Mutations in a minibinder against an enamine/imine deaminase

The target was an enamine/imine deaminase from the Terrabacteria group.

Target sequence: MSEKIYTKQAPEPLGPYSQAIATDKIVFMSGQLGLKDGKLAPDLAGQTKQAIMNLQSVLKEAGLSLENIVKTNCFLTNLDDFNEFNQVYAEFFGDIAPARSAVQVGKLPAGGIVEIEAIAVR

The starting binder, 65 residues long: NEIEEYLEQGEYYKIEMYLYRLAKRGVSREELMEEAQEIADRIGDEEERESFWEDAEMVIDMGSV

Computed backbone of the complex, before any changes:
């Protein structure tokens, strides 16, 4: 059986999706942009921090933390920003070190420059 | 100091990352929340102050685990 995870502490879904879907063992998390209260953080470092904090808010609603993440998918609009992205990412994930893909995309919703999607296990 | 510069420039996320790093180094939650409150009190705009406070508490808790 699966359940929808929802918290007001993360950006409201603006379409036909859930913040996460939890199964018995696996939590599939929607990608998060660097949004808070409808506003994007002003730069890549801020958006990366906020995207990760949004993931944490969703995880907390499921009784989990970033330590439960086993996979991230990182979408950047410009991979020239990878080193700056990675510095912030490593502050949160350096010890956890989940499996990761990082790729460049043509465009992200809402004008975002980074989006992070995760898979967690309970 | 760097915190003063971040406050003057409205770069609150850098203050949040500073608090997070201290939490990871083992500075107590109580001490960090006191510092966050002192910093929040210096933010004049109410919306910015509340947003900072929420983020600071969250990153302190994340780093303190």
């Amino acid at each position: 059986m699966s359940e929808k995870i929802y918290t007001k502490q993360a950006p409201e879904p603006l379409g036909p999706y859930s913040q996460a879907i939890a199964t018995d063992k696996i939590v599939f998390m929607s990608g998060q942009l660097g949004l808070k209260d409808g506003k994007l953080a002003p730069d890549l470092a801020g958006q990366t921090k906020q995207a990760i904090m949004n993931l944490q808010s969703v995880l907390k609603e499921a009784g989990l933390s970033l330590e439960n993440i086993v996979k991230t998918n990182c979408f950047l609009t410009n991979l020239d920003d990878f080193n700056e992205f990675n510095q912030v990412y490593a502050e949160f994930f350096g010890d956890i070190a989940p499996a990761r893909s990082a790729v460049q995309v043509g465009k992200l919703p809402a004008g975002g420059i980074v989006e992070i999607e995760a898979i967690a296990v309970r | 100091n760097e915190i003063e510069e971040y406050l003057e420039q409205g770069e609150y996320y850098k203050i949040e990352m500073y608090l997070y790093r201290l939490a990871k180094r083992g500075v107590s939650r109580e001490e960090l929340m006191e510092e966050a409150q002192e910093i929040a009190d210096r933010i004049g705009d109410e919306e910015e102050r509340e947003s900072f406070w929420e983020d600071a508490e969250m990153v302190i808790d994340m780093g303190s685990v």

The target's site combined a hydrophobic patch (M53, L66, F92) with charged side chains (K36, K49, E91). All structures and binding outcomes here were computed, not measured in experiments.

On binder helix 2, Y13 lay against target D43, A45 and G46, E16 paired with target K49, M17 and Y20 covered target E91 and F92, and R21 and K24 formed salt bridges to that glutamate. On helix 4, S51, E54 and D55 held target K36, while M58, L-shaped patch contacts aside, lay with V59 and M62 along the hydrophobic patch.

The first design, M62→I, gave a predicted loss against the start. Methionine had reached target Q56, L66 and F92, and the mutant could not be placed reliably. A shorter, β-branched side chain may fit that surface poorly.

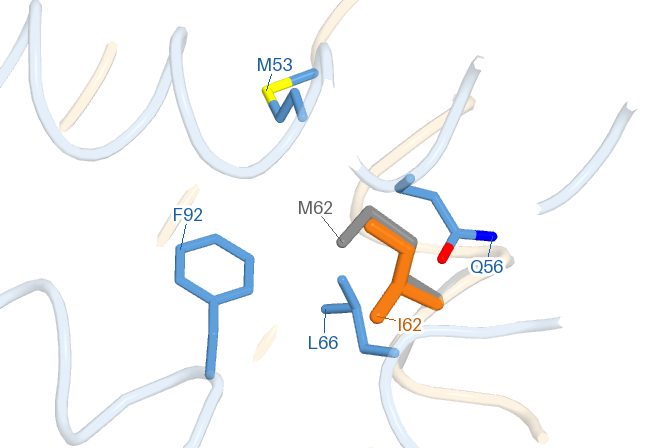
M62→I, with the old side chain gray, the new one orange, and target M53, Q56, L66 and F92 blue. Dashes in these pictures mark polar contacts in a single prediction; the text goes by what most predictions agree on, which may be fewer bonds.

Y13→N + Y20→R + R21→L brought a large predicted loss. It removed both tyrosine rings and the arginine that paired with target E91. No dependable pose emerged to show which removal mattered.

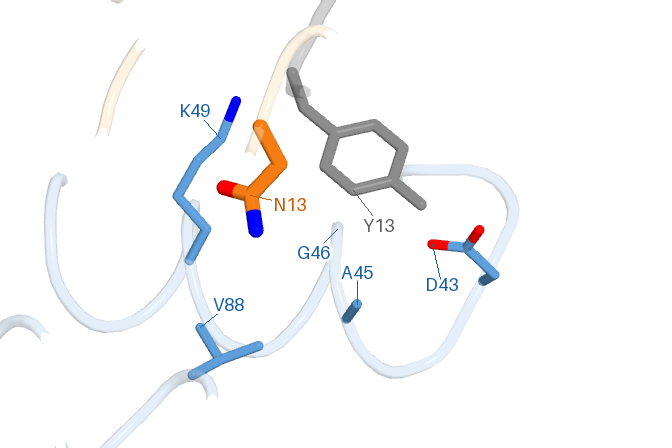
Y13→N beside target D43, A45 and G46.

E50→K + W53→F + V59→L produced a large predicted gain and became the current lead. Valine had touched only target M53, whereas the longer leucine also reached F92, plausibly filling the hydrophobic patch better. Binder E47 also gained a salt bridge to target K39. Binder positions 50 and 53 made no lasting target contact before or after, but may have contributed indirectly.

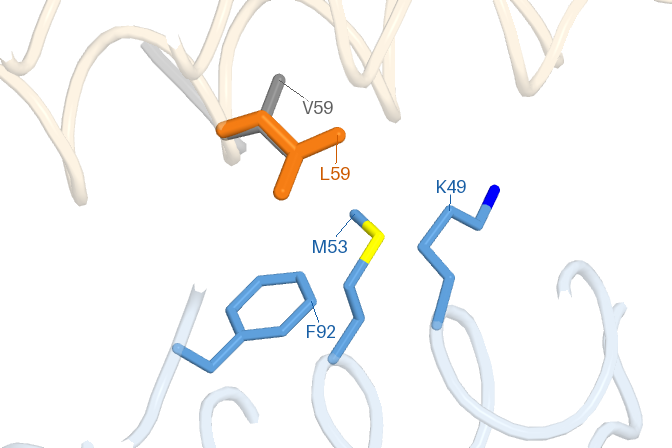
V59→L with target K49, M53 and F92.

With Y13→R + K24→G + E54→R, the result was a large predicted loss against the new lead. The mutations removed side chains that had paired with target E91 and K36, and left the binding mode uncertain. Arginine near target K36 could be repelled, and glycine tends to weaken helices.

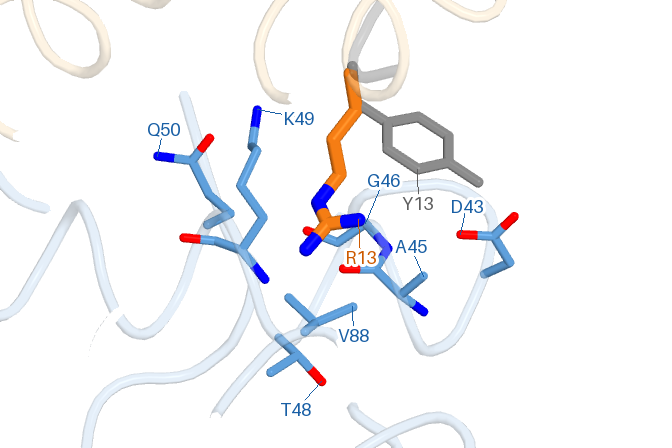
Y13→R laid onto the earlier pose, near target A45, G46 and K49.

Y20→K alone led to a predicted loss. Lysine still touched target F92 but traded the ring's packing against E91 for a hydrogen bond to its backbone. Binder K24 lost its own bond to that backbone and gained a salt bridge to target D95. The flat ring probably covered this surface better.

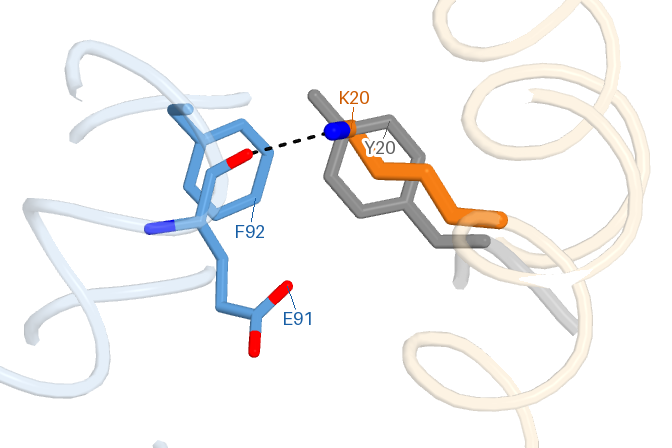
Y20→K beside target E91 and F92.

For Y13→F + E47→N + M62→H, the predicted loss was large. The binder shifted, with F13 meeting target K49, V88, E91 and F92 instead of A45 and G46. Histidine hydrogen-bonded to target Q56 and S57 but gave up L66 and F92, and the bridge to target K39 disappeared. The new contacts apparently did not compensate.

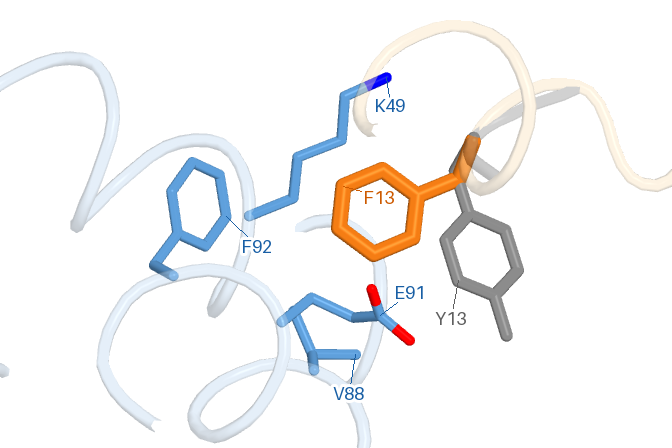
Y13→F, with the old binder laid onto the new pose, near target K49, V88, E91 and F92.

Y20→Q + E47→Q + E54→Y gave a large predicted loss, with no trustworthy model of the complex. Losing the ring over target F92 and the acids facing target K39 and K36 may have loosened both interface helices at once.

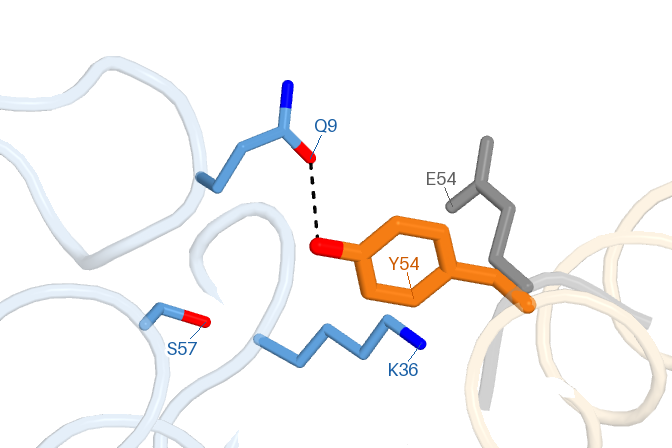
E54→Y among target Q9, K36 and S57.

Y20→F + Q37→E + L59→V came out as a predicted loss. Phenylalanine preserved the tyrosine's contacts, and binder position 37 had no stable partner on the target. Valine no longer reached target F92, and the bridge to target K39 vanished, making the reversal at position 59 the likeliest cause.

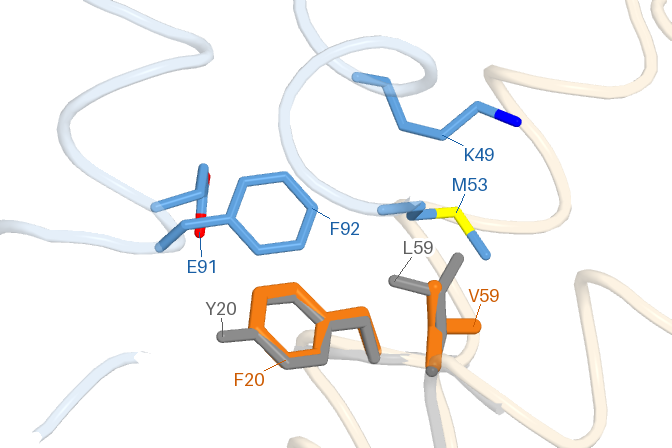
Y20→F and L59→V with target M53, E91 and F92.

K24→V + D55→Y + M62→I resulted in a large predicted loss and no convincing placement. Binder D55 had bridged target K36 and K49, which a neutral tyrosine cannot do ionically. Valine likewise could not replace the lysine's bonds to target E91, and M62→I had already been unfavorable alone.

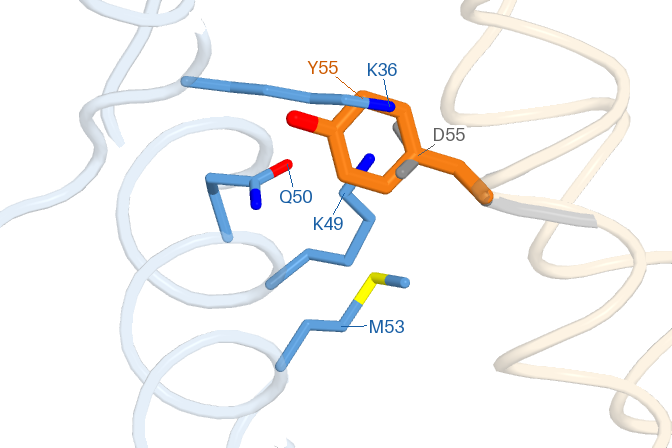
D55→Y laid onto the earlier pose, with target K36, K49 and M53.

Y13→R + E16→D + M62→I registered a large predicted loss. Arginine paired with target D43 but came close to the like charge of target K49. Binder D16 kept a bridge to that lysine, while binder D55 lost its own. Isoleucine retained only target Q56, consistent with insufficient reach, and contacts to target K39 and S57 were also lost.

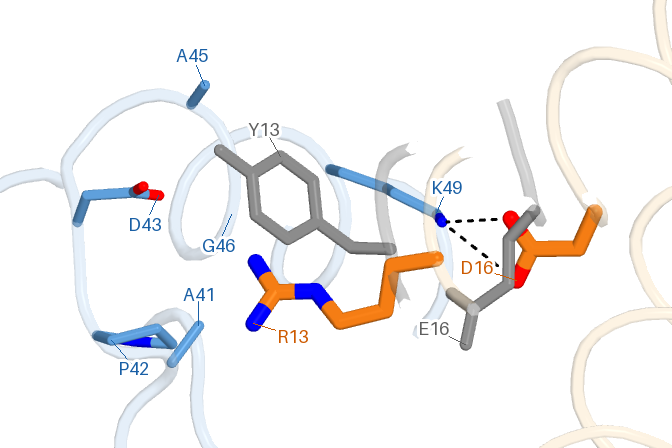
Y13→R and E16→D near target P42, D43 and K49.

From M17→Y + R21→A + L59→V came a large predicted loss. Methionine had lain against target K49, E91 and F92, where tyrosine may be too bulky, while the other mutations shortened side chains that reached target E91 and F92. The pose was too uncertain to confirm this.

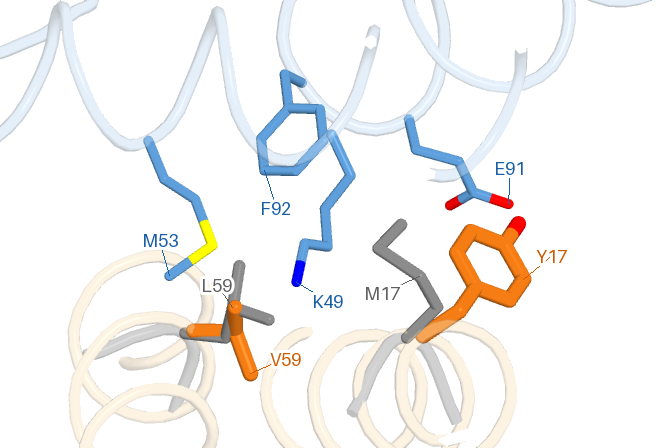
M17→Y and L59→V laid onto the earlier pose, with target K49, M53, E91 and F92.

M17→Y + Y20→A + M62→D also gave a large predicted loss, and its placement was unresolved. All the replaced residues had touched target F92. Removing a ring and bringing a charge toward that hydrophobic patch probably suited it poorly.

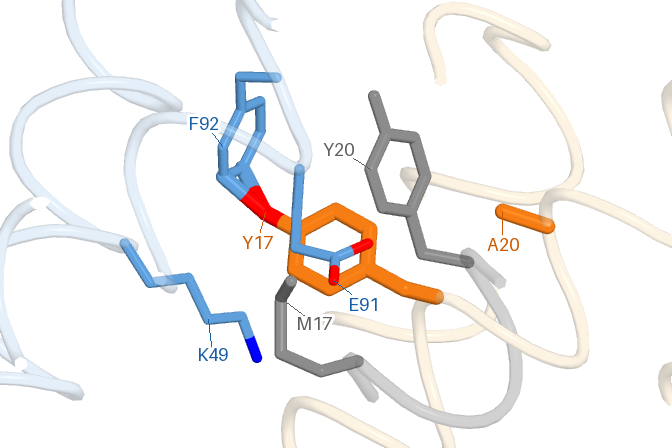
M17→Y and Y20→A beside target K49, E91 and F92.

The single mutation E16→Q yielded a predicted loss. Its salt bridge with target K49 became a hydrogen bond. Because glutamine and glutamate are nearly the same size, this suggested that the charge itself mattered.

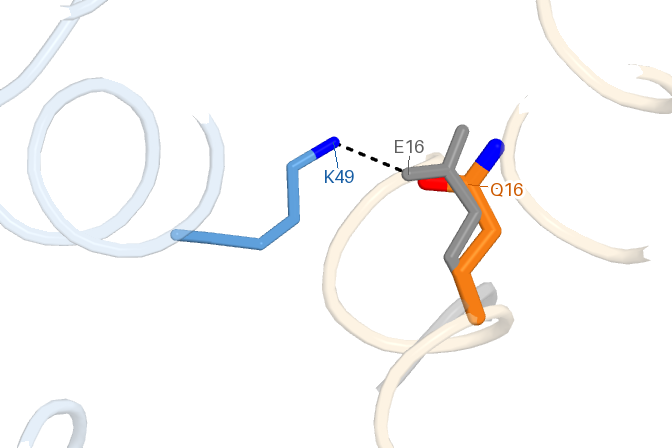
E16→Q facing target K49.

Y13→A + Y20→F + M58→K delivered a predicted gain and was carried forward as the current lead. Alanine only grazed target G46 and K49, phenylalanine kept the packing against target E91 and F92, and lysine retained target M53 but not Q56 or S57. Binder M17 newly reached target V88, and binder L59 met target K49. A smaller residue at 13 may have let the helices settle closer, though no mutation was tested alone.

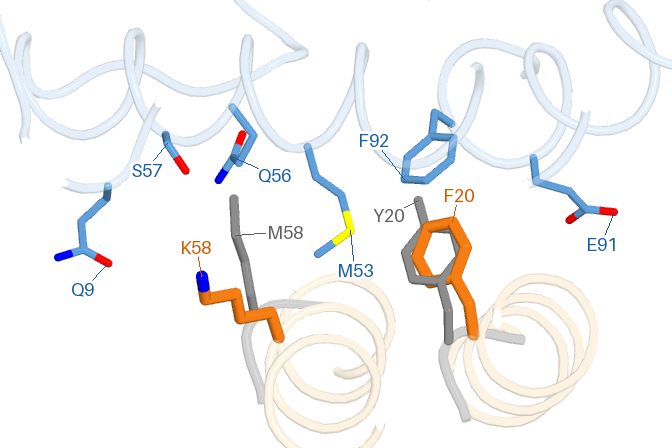
M58→K and Y20→F with target M53, Q56, S57, E91 and F92.

E16→D + F20→L + K24→R showed a large predicted loss against that lead. Aspartate still paired with target K49, and leucine still touched target E91 and F92. Arginine kept the hydrogen bond to the backbone of target E91 but lost the salt bridge. These modest contact changes did not fully explain the size of the loss.

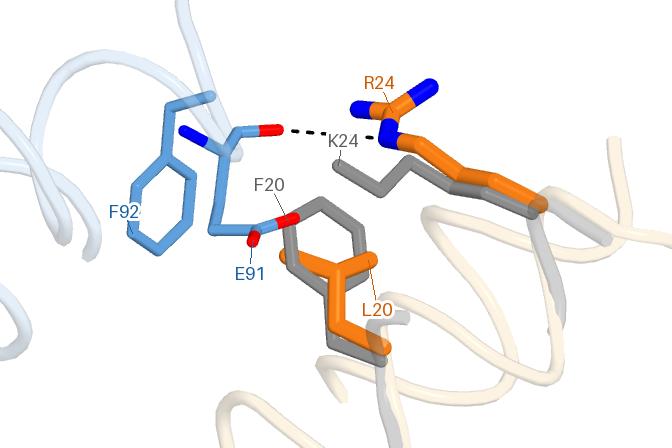
F20→L and K24→R beside target E91 and F92.

M17→I made a predicted gain and was kept. Isoleucine held on to target K49, V88 and E91 while giving up F92, and binder K14 gained a salt bridge to target E84. The more compact side chain may have seated this part of helix 2 better.

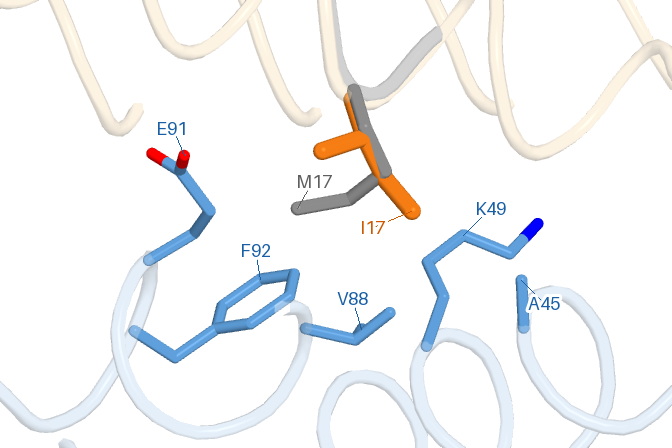
M17→I among target K49, V88, E91 and F92.

That design was the best overall, a large predicted gain over the start, and carried Y13→A + M17→I + Y20→F + E50→K + W53→F + M58→K + V59→L. Its interface was modelled with confidence, although binder E11 sat near the like-charged target D43.

Final sequence: NEIEEYLEQGEYAKIEIYLFRLAKRGVSREELMEEAQEIADRIGDEEERKSFFEDAEKLIDMGSV

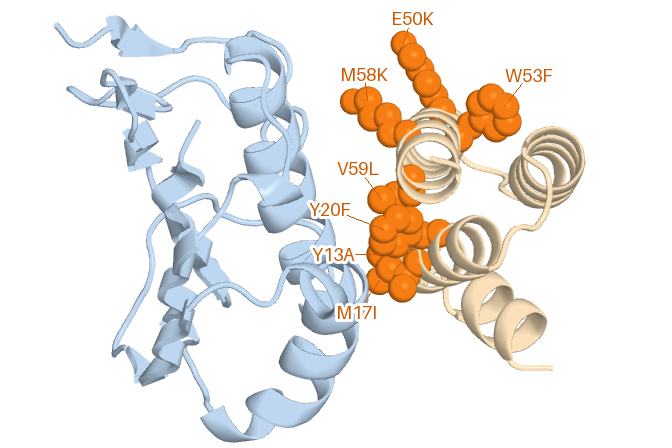
The final complex, with the target pale blue, the binder pale orange, and side chains that differ from the start as orange spheres.

For this target, the predictions favored a hydrophobic core of binder contacts: isoleucine at 17 against target V88, an aromatic ring at 20 over target E91 and F92, leucine at 59 spanning target M53 and F92, and methionine at 62 reaching target Q56 and F92. Alanine at 13 and lysine at 58 were accommodated.

Around that core they favored complementary charges, with binder acids at 16, 47, 54 and 55 facing target K49, K39 and K36, and binder K14, R21 and K24 facing target E84 and E91. Single mutations argued against neutralizing position 16, or placing lysine at 20 or isoleucine at 62. Combined mutations argued, less directly, against arginine at 13, tyrosine at 17, valine at 59, polar residues at 62, and removing the surrounding salt bridges.